The target is an N-acetyltransferase domain-containing protein from Microbacteriaceae: MLSAAGDLPSGTSDWYRSAKPPHLDLVAWNDGAIEGVVTGTFGFDYRDNPSFDSLELPTGPHAFLTRIYVTPTARRRGVGLDLLEAFADEALARRCAYVAGVVDQSSRHEEREKFFTNTGFVISDDHMIGARATEIIERITQLRR

The starting binder is an antibody Fv: VH: QVQLTESGPGLVAPSQSLSITCTVSGFTDGIPRVHWVRQPPGKGLEWLVVIKKDGSTYYNSALKSRLSISKDNSKSQVFLKMNSLQTDDTAMYYCARERYNFYWGQGTTLTVSS VL: DIELTQSPATLSVTPGDSVSLSCRASQSVQFFVHWYQQKSHESPRLLIKYLFYRASGIPSRFSGSGSGTDFTLSINSVETEDFGMYFCQQLNRYPWTFGGGTKLEIK

Computed backbone of the complex, before any changes:
């Protein structure tokens, strides 16, 4: 079950506490354990930032996906899709029709790139990602069939 | 794997011109976006210019009258030129690129001295 | 141009201490801030991108925080390998600009 109420489990690091509006943390919780987290920022317009000049951004405001993480034991059970869908729903609720982000180049980068392309993101030459929030939701619905 | 290697003259007299080359490897479809940044000894970093994959450029306006950047995709090289060198142009010169992460070359030292 | 002011200029600590390095922008850069580490005679090493996101291979003791104009790099339990220079960079507008740096040194 996902929580957007800002309730964090006891013992959560101070890092989660510093994620305040316009930021959002969503936590995937199952059977008393955290299985993953998605974080991001809402309400900015990135069209004038040269880091995004390789994406065709629509008029803002935009959502920026800063992190999506799933614990090793919870991977490949749809937790990542649940988190991304919840993030896209929140983007739409905040009138952010478009989601941008960046692909982490740590180990497992190929799996992260496939995850984003499968869920409707384009990946630019400078590894910015972008997708319409409605496309993300549609693609996730297709993947669950 | 992406690699960047700078090469340049090392020592140049005042009023002369700088020509530095960045050799870029590890790409398949044209030289990606490349930046030049310099660092005077004991000082901070100063961004100079970017050349994008499509060849378009953006220069630091403080230096624009003295800078030019170009590239040759067939040689996998980006060229930085700077005219009218003075002693305060002495610095380490880095090229860096924006594919995957922001990757820096090892730098090449320019000393401007008589 | 957007000026970045880093403080303190020098921070002397003992290994095991936790520290915070400040970077302030002359105008909002939203969250488009990178942090770099630079050791003597080396090129800069990216630590934190886009305010929060650790670059590949960066230990979890490094973290970024802040918003708008006021940014912090935190290092929990400094290790001997962490001594060196630290720079912030804004990527909100060209020209890209860097802070003047904070030197982290052994006490």
């Amino acid at each position: 079950m996902l929580s957007a109420a800002g309730d964090l489990p006891s013992g959560t690091s101070d890092w989660y506490r510093s994620a305040k509006p316009p930021h959002l943390d969503l936590v995937a919780w199952n059977d008393g354990a955290i299985e993953g987290v998605v974080t991001g920022t809402f309400g900015f317009d990135y069209r004038d930032n040269p880091s995004f000049d390789s994406l065709e951004l629509p008029t803002g405001p935009h959502a920026f996906l800063t992190r999506i993480y799933v614990t090793p034991t919870a991977r490949r059970r749809g937790v990542g899709l649940d988190l991304l869908e919840a993030f896209a729903d929140e983007a739409l609720a905040r009138r952010c029709a478009y989601v941008a982000g960046v692909v982490d180049q740590s180990s497992r980068h190929e799996e992260r790139e496939k995850f984003f392309t499968n869920t409707g993101f384009v990946i630019s030459d400078d590894h910015m990602i972008g997708a319409r929030a409605t496309e993300i939701i549609e693609r996730i619905t297709q993947l669950r069939r | 794997q992406v690699q960047l290697t700078e090469s340049g003259p090392g020592l140049v007299a005042p009023s002369q011109s700088l020509s530095i080359t960045c050799t870029v490897s590890g790409f398949t479809d044209g030289i990606p976006r490349v930046h030049w940044v310099r660092q005077p000894p004991g000082k901070g970093l100063e961004w100079l210019v970017v050349i994008k994959k499509d060849g378009s450029t953006y220069y630091n306006s403080a230096l624009k009258s003295r800078l030019s950047i170009s590239k040759d995709n067939s040689k996998s090289q980006v060229f930085l030129k700077m005219n009218s060198l003075q002693t305060d142009d002495t610095a380490m010169y880095y090229c860096a690129r924006e594919r995957y992460n922001f990757y820096w070359g090892q730098g090449t030292t320019l000393t401007v001295s008589s | 141009d957007i000026e970045l002011t880093q403080s303190p200029a020098t921070l002397s600590v003992t290994p095991g201490d936790s520290v915070s390095l400040s970077c302030r922008a002359s105008q909002s850069v939203q969250f488009f801030v990178h942090w770099y580490q630079q050791k003597s005679h080396e090129s800069p090493r990216l630590l934190i991108k886009y305010l929060f996101y650790r670059a590949s291979g960066i230990p979890s003791r490094f973290s970024g925080s802040g918003s708008g104009t006021d940014f912090t790099l935190s290092i929990n339990s400094v290790e001997t390998e962490d001594f060196g220079m630290y720079f912030c960079q804004q990527l909100n507008r060209y020209p890209w600009t860097f802070g003047g740096g904070t030197k982290l040194e052994i006490k």

The site combines a strand surface, including Phe44, Phe64, Thr66, Val102, His127 and Met128, with loops spanning Tyr46 to Asp53, Val103 to Gln105, and the acidic pair Asp125 and Asp126. Initially, VL supplies mostly aromatic packing, while VH forms salt bridges to Asp53 and Asp125. Binder residues are marked VH or VL and numbered sequentially along each chain; unmarked residues belong to the target. All structures and binding outcomes are computed predictions, not measurements.

Step 1 combines VH R33N with VL F32L, S56D and Y94L, and predicted affinity holds about steady. In a shifted pose, VH Asn33 hydrogen-bonds to Asp53, replacing the arginine's salt bridge there and its bond to the Pro50 backbone. VL Leu32 keeps Phe52 but loses Tyr46, VL Leu94 still rests on Pro50, and VL Asp56 is peripheral. The smaller side chains appear to preserve enough contact, but the parent is retained.

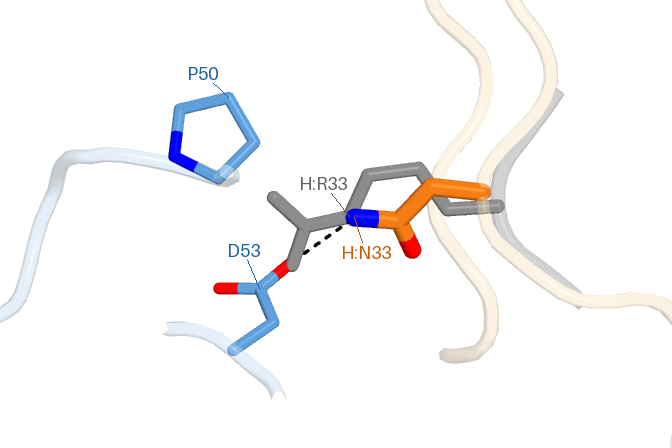
VH R33N near Pro50 and Asp53, with the old binder overlaid on the new pose, the old side chain gray, the new one orange and target residues blue. In every panel, a dashed line is a polar contact in that particular model; a bond that most other predictions lack is treated as absent in the text.

Step 2 examines VH K52H, which is predicted to reduce binding. VH Lys52 in CDR-H2 forms a salt bridge with Asp53, whereas the shorter, mostly neutral histidine only grazes Asp53 and Pro50. The lost charge pair is the likely cost, perhaps compounded by VH Asp29 coming close to the similarly charged Asp125.

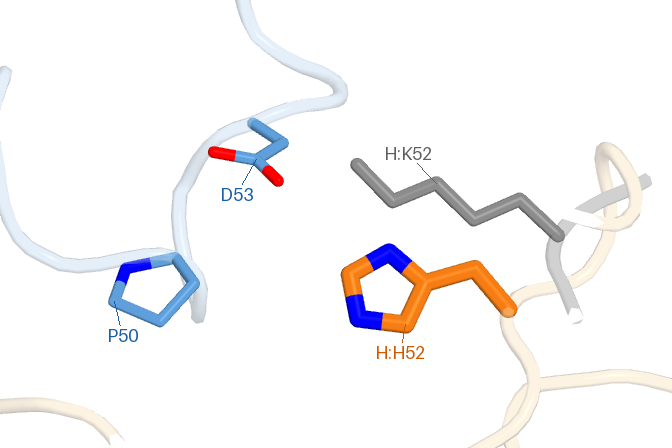
VH K52H beside Pro50 and Asp53.

In the VH R99N variant of step 3, the modelled hold on the target is stronger. The CDR-H3 arginine lay against His127; the asparagine instead contacts Asp126 and makes a backbone hydrogen bond to it. The pose shifts, letting VH Tyr100 reach Val102 and the Val103 backbone, although contacts with Pro50, Thr41 and Phe64 are lost elsewhere. A smaller residue may help this loop seat better. The variant becomes the parent.

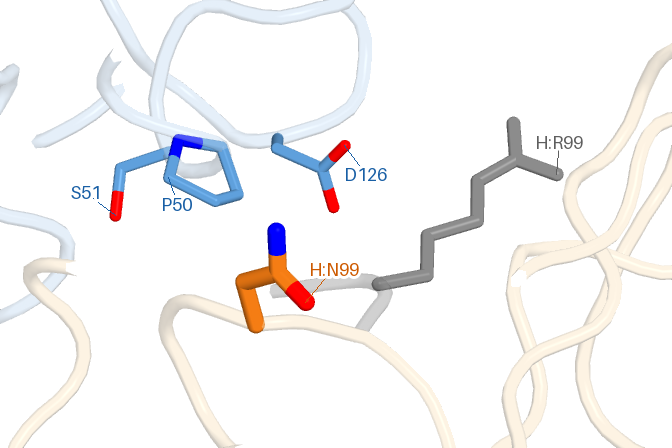
VH R99N with Pro50, Ser51 and Asp126, the old binder overlaid on the new pose.

Step 4 introduces VL F31V and R93K, giving a stronger predicted binder than the parent. VL Val31 keeps the phenylalanine's contact with Phe64, and VL position 93 stays marginal. VL Gln30, Phe32 and Tyr50 gain packing against Tyr46, Phe64 and Val102, respectively, while VH Asn99 loses its backbone bond. Less bulk in CDR-L1 may let neighbouring residues settle, though neither substitution is tested alone. Both are carried forward.

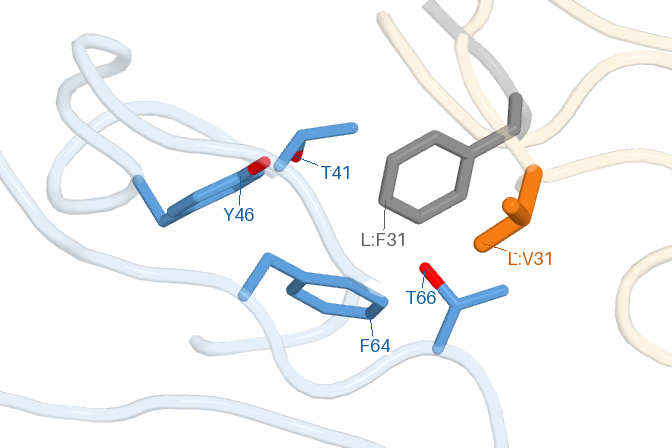
VL F31V among Thr41, Tyr46, Phe64 and Thr66.

For step 5, VH N99H with VL Q30Y, V31Y and Y53W, the predicted direction of binding is sharply downward. VL Tyr30 keeps Phe44 but loses the packing and hydrogen bond to Tyr46, and VL Tyr31 meets Thr41 instead of Phe64. VL Trp53 gives up both Asp104 and a bond to the Thr66 backbone, while VH His99 scarcely reaches Asp126. The pose shifts, suggesting that the site cannot accommodate these larger rings together.

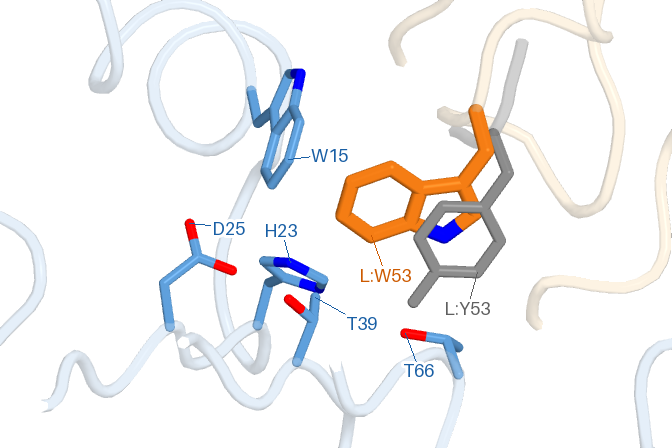
VL Y53W with Trp15, His23, Asp25, Thr39 and Thr66, the old binder overlaid on the new pose.

Should the binder carry VH K52R and VL N92S, as in step 6, its affinity is expected to stay about level. VH Arg52 preserves the lysine's packing and salt bridge with Asp53, consistent with charge being what matters there. VL Ser92 loses a hydrogen bond to Asn49 without evident net cost. The parent stands.

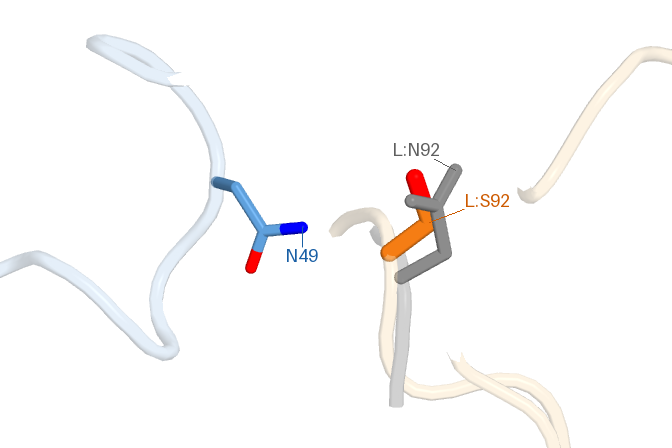
VL N92S beside Asn49.

Step 7 examines VH N99H with VL Y50W, K93H and Y94P, and the prediction is greatly reduced binding. In the parent, VH Asn99 contacts Asp126, VL Tyr50 covers Val102 and Met128, and VL Tyr94 lies on Pro50, which VL Lys93 only brushes. The variant cannot be placed reliably, so its contacts offer no explanation. Crowding by tryptophan or distortion of CDR-L3 by proline is possible.

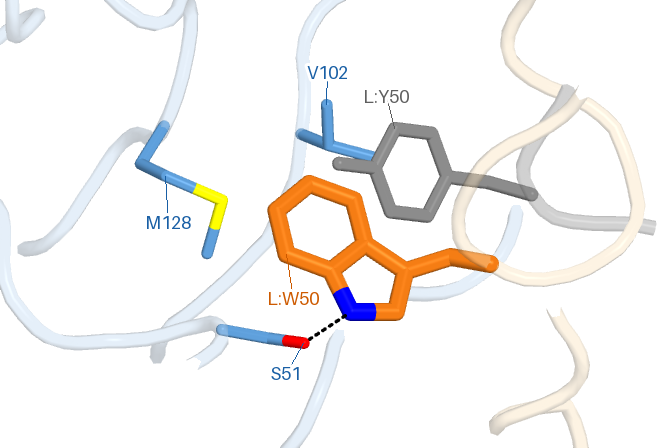
VL Y50W with Ser51, Val102 and Met128.

In the step 8 variant, VL F32Y, Y53K, L91D and K93S, the computed hold is far weaker. The parent's VL Phe32 nestles among Tyr46, Asn49, Ser51, Phe52 and Phe64, while VL Leu91 makes a backbone bond to Ser51 and VL Tyr53 engages Thr66 and Asp104. Again the model finds no dependable arrangement. Burying a hydroxyl and a carboxylate near this aromatic patch could be costly, but that remains conjecture.

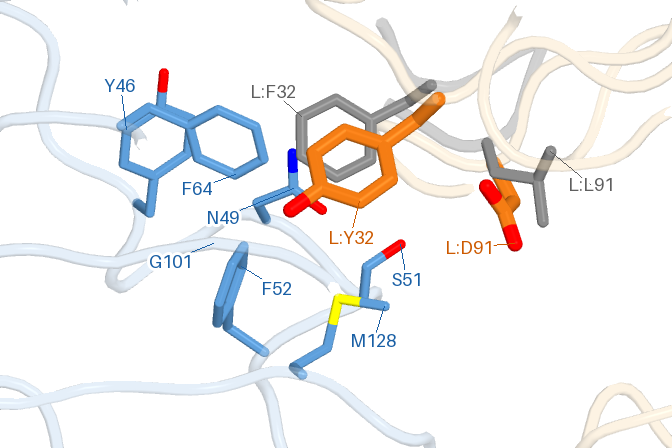
VL F32Y and L91D, overlaid on the earlier design's pose, with Tyr46, Asn49, Ser51, Phe52, Phe64, Gly101 and Met128.

Step 9 joins VH P32K to VL Y53H, L91S and W96Y, yielding a stronger predicted binder. VH Lys32 forms a salt bridge with Asp125, where proline had no stable contact. VL His53 keeps Asp104 and trades the Thr66 bond for packing on Val102. VL Ser91 loses the backbone bond to Ser51, and VL Tyr96 retains Pro50. Elsewhere, VL Asn92 gains a backbone bond to Asn49 and VH Arg33 loses its bridge to Asp53. The new charge pair plausibly helps, but its share cannot be separated. This variant becomes the parent.

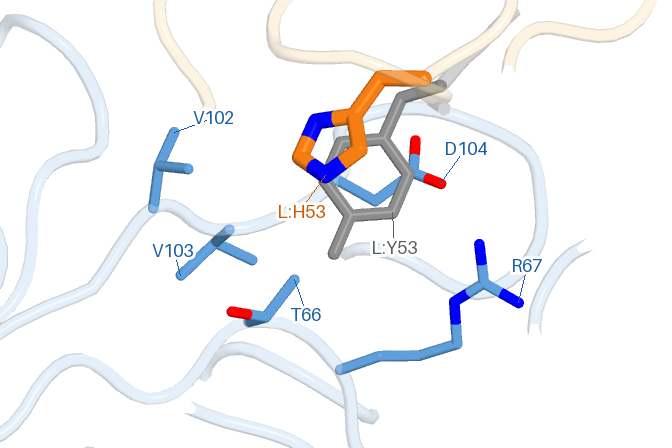
VL Y53H with Thr66, Arg67, Val102, Val103 and Asp104.

For step 10, VL N92G, predicted binding moves in neither direction appreciably. Glycine loses the asparagine's side-chain and backbone hydrogen bonds to Asn49. These may add little net stability, since water can satisfy the same groups. The parent is kept.

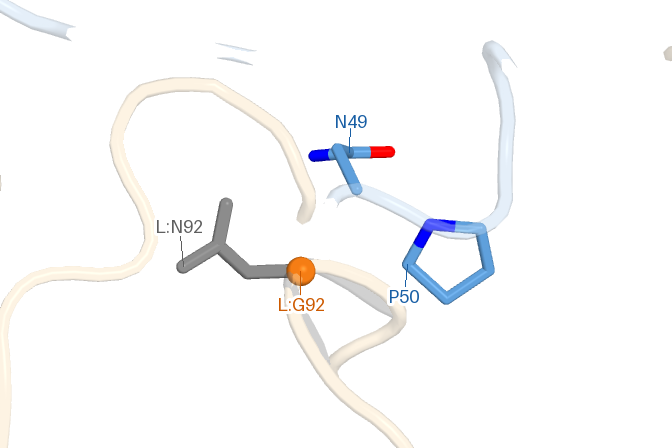
VL N92G beside Asn49 and Pro50.

With VH R33N and Y100R plus VL Q30Y and Y96E in step 11, affinity is predicted to fall. VH Arg100 leaves Val102 and Asp126, keeps Gln105 and His127, and reaches His109 and Glu113 in a shifted pose. VH Asn33 reduces a salt bridge with Asp126 to a hydrogen bond, VL Tyr30 loses the bond to Tyr46, and VL Glu96 abandons Pro50. The new polar contacts, including a salt bridge to Glu113, apparently fail to repay these losses.

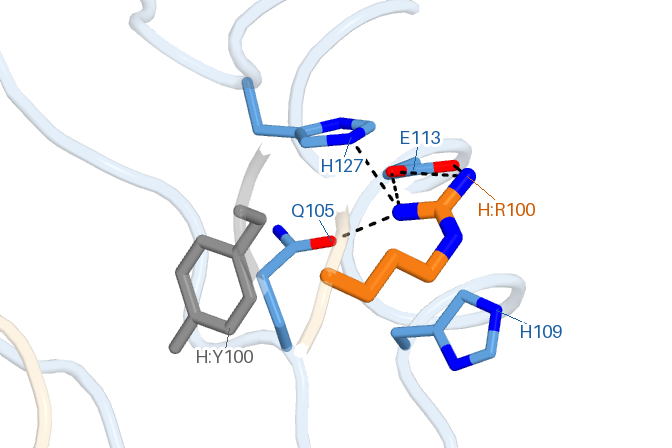
VH Y100R with Gln105, His109, Glu113 and His127, the old binder overlaid on the new pose.

Step 12 examines VL N92L, which is predicted to do little to binding. Leucine keeps the backbone bond to Asn49 but cannot make the side-chain one. VH Arg33 takes over the Asp53 salt bridge from VH Lys52, and some VL packing on Ser51 and Met128 disappears. This CDR-L3 position again appears tolerant, and the parent remains.

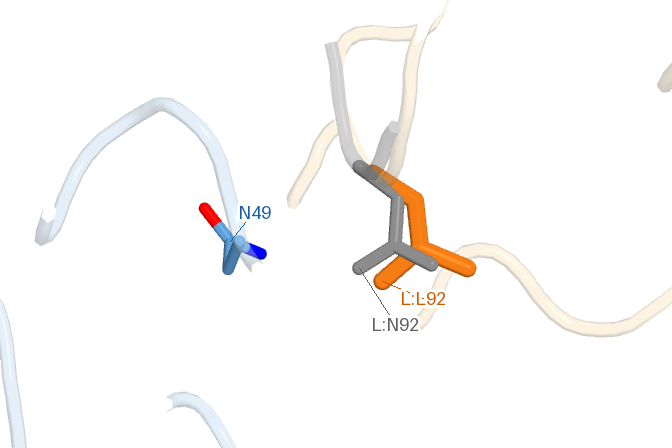
VL N92L beside Asn49.

In the step 13 variant, VH R33K and K52L with VL H53Y and S91V, the modelled hold is weaker. VH Leu52 loses the Asp53 salt bridge, yet VH Lys33 pairs with both Asp53 and Asp126 and bonds to the Pro50 backbone. VL Tyr53 regains the Thr66 bond at the expense of Val102, and VL Val91 stays marginal. With gains alongside losses, the contacts do not clearly explain the decline.

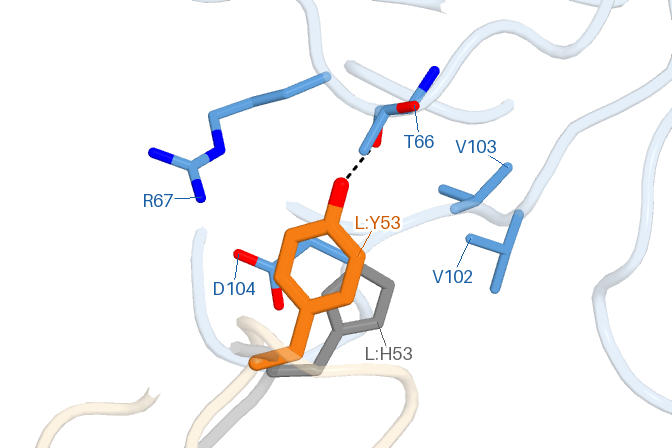
VL H53Y with Thr66, Arg67, Val102, Val103 and Asp104.

Step 14 combines VH N99K and Y100H with VL Y50F and N92V, producing a weaker predicted binder than the parent. As the pose shifts, VH His100 keeps Val102 and His127 and bonds to the backbone of Asp126 and His127, but loses Gln105, which VH Lys99 now touches. VL Phe50 exchanges Met128 for Phe64, and VL Val92 loses the Asn49 bonds. Given the tolerance at VL position 92, the other substitutions are likelier causes, though none is isolated.

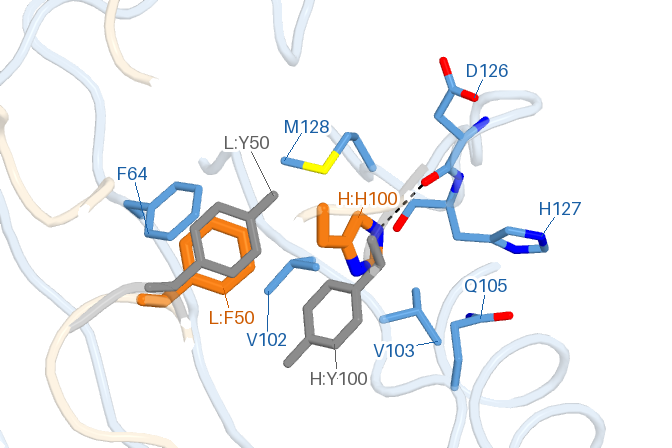
VH Y100H and VL Y50F with Phe64, Val102, Val103, Gln105, Asp126, His127 and Met128, the old binder overlaid on the new pose.

The best design comes from step 9 and carries VH P32K and R99N with VL F31V, Y53H, L91S, R93K and W96Y. It is predicted to bind far better than the start, with a confidently modelled interface. Its sequence is: VH: QVQLTESGPGLVAPSQSLSITCTVSGFTDGIKRVHWVRQPPGKGLEWLVVIKKDGSTYYNSALKSRLSISKDNSKSQVFLKMNSLQTDDTAMYYCARENYNFYWGQGTTLTVSS VL: DIELTQSPATLSVTPGDSVSLSCRASQSVQVFVHWYQQKSHESPRLLIKYLFHRASGIPSRFSGSGSGTDFTLSINSVETEDFGMYFCQQSNKYPYTFGGGTKLEIK

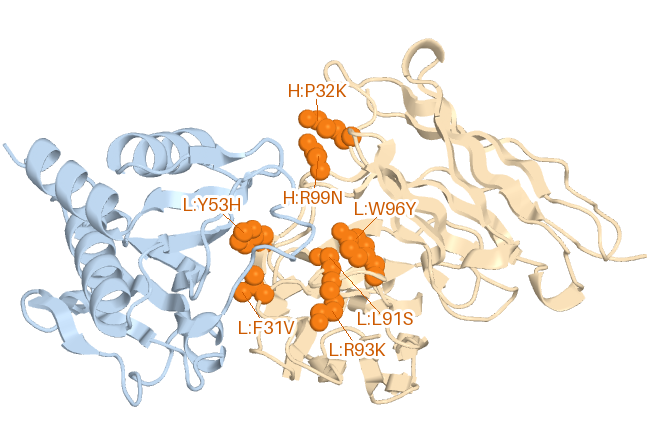
The final complex, with the target pale blue, the binder pale orange and side chains that differ from the start as orange spheres.

Against this target, the predictions favor positive VH side chains facing the acidic loops: VH Lys32 at Asp125, VH Arg33 at Asp126, and lysine or arginine at VH position 52 for Asp53. In CDR-H3, they prefer asparagine to arginine at VH position 99, next to VH Tyr100, which spans Val102, Gln105, Asp126 and His127.

On VL, the favored design places VL Gln30 and compact VL Val31 beside VL Phe32 on the aromatic patch around Tyr46 and Phe64. VL Tyr50, Phe52 and His53 cover the surface around Thr66 and Val102, while VL Tyr94 and Tyr96 rest on Pro50. VL position 92 accepts varied side chains. The predictions argue against removing the charge at VH position 52 and, on the evidence of combined substitutions only, against crowding CDR-L1 and CDR-L2 with larger rings, replacing VH Tyr100, or placing acids at VL positions 91 and 96.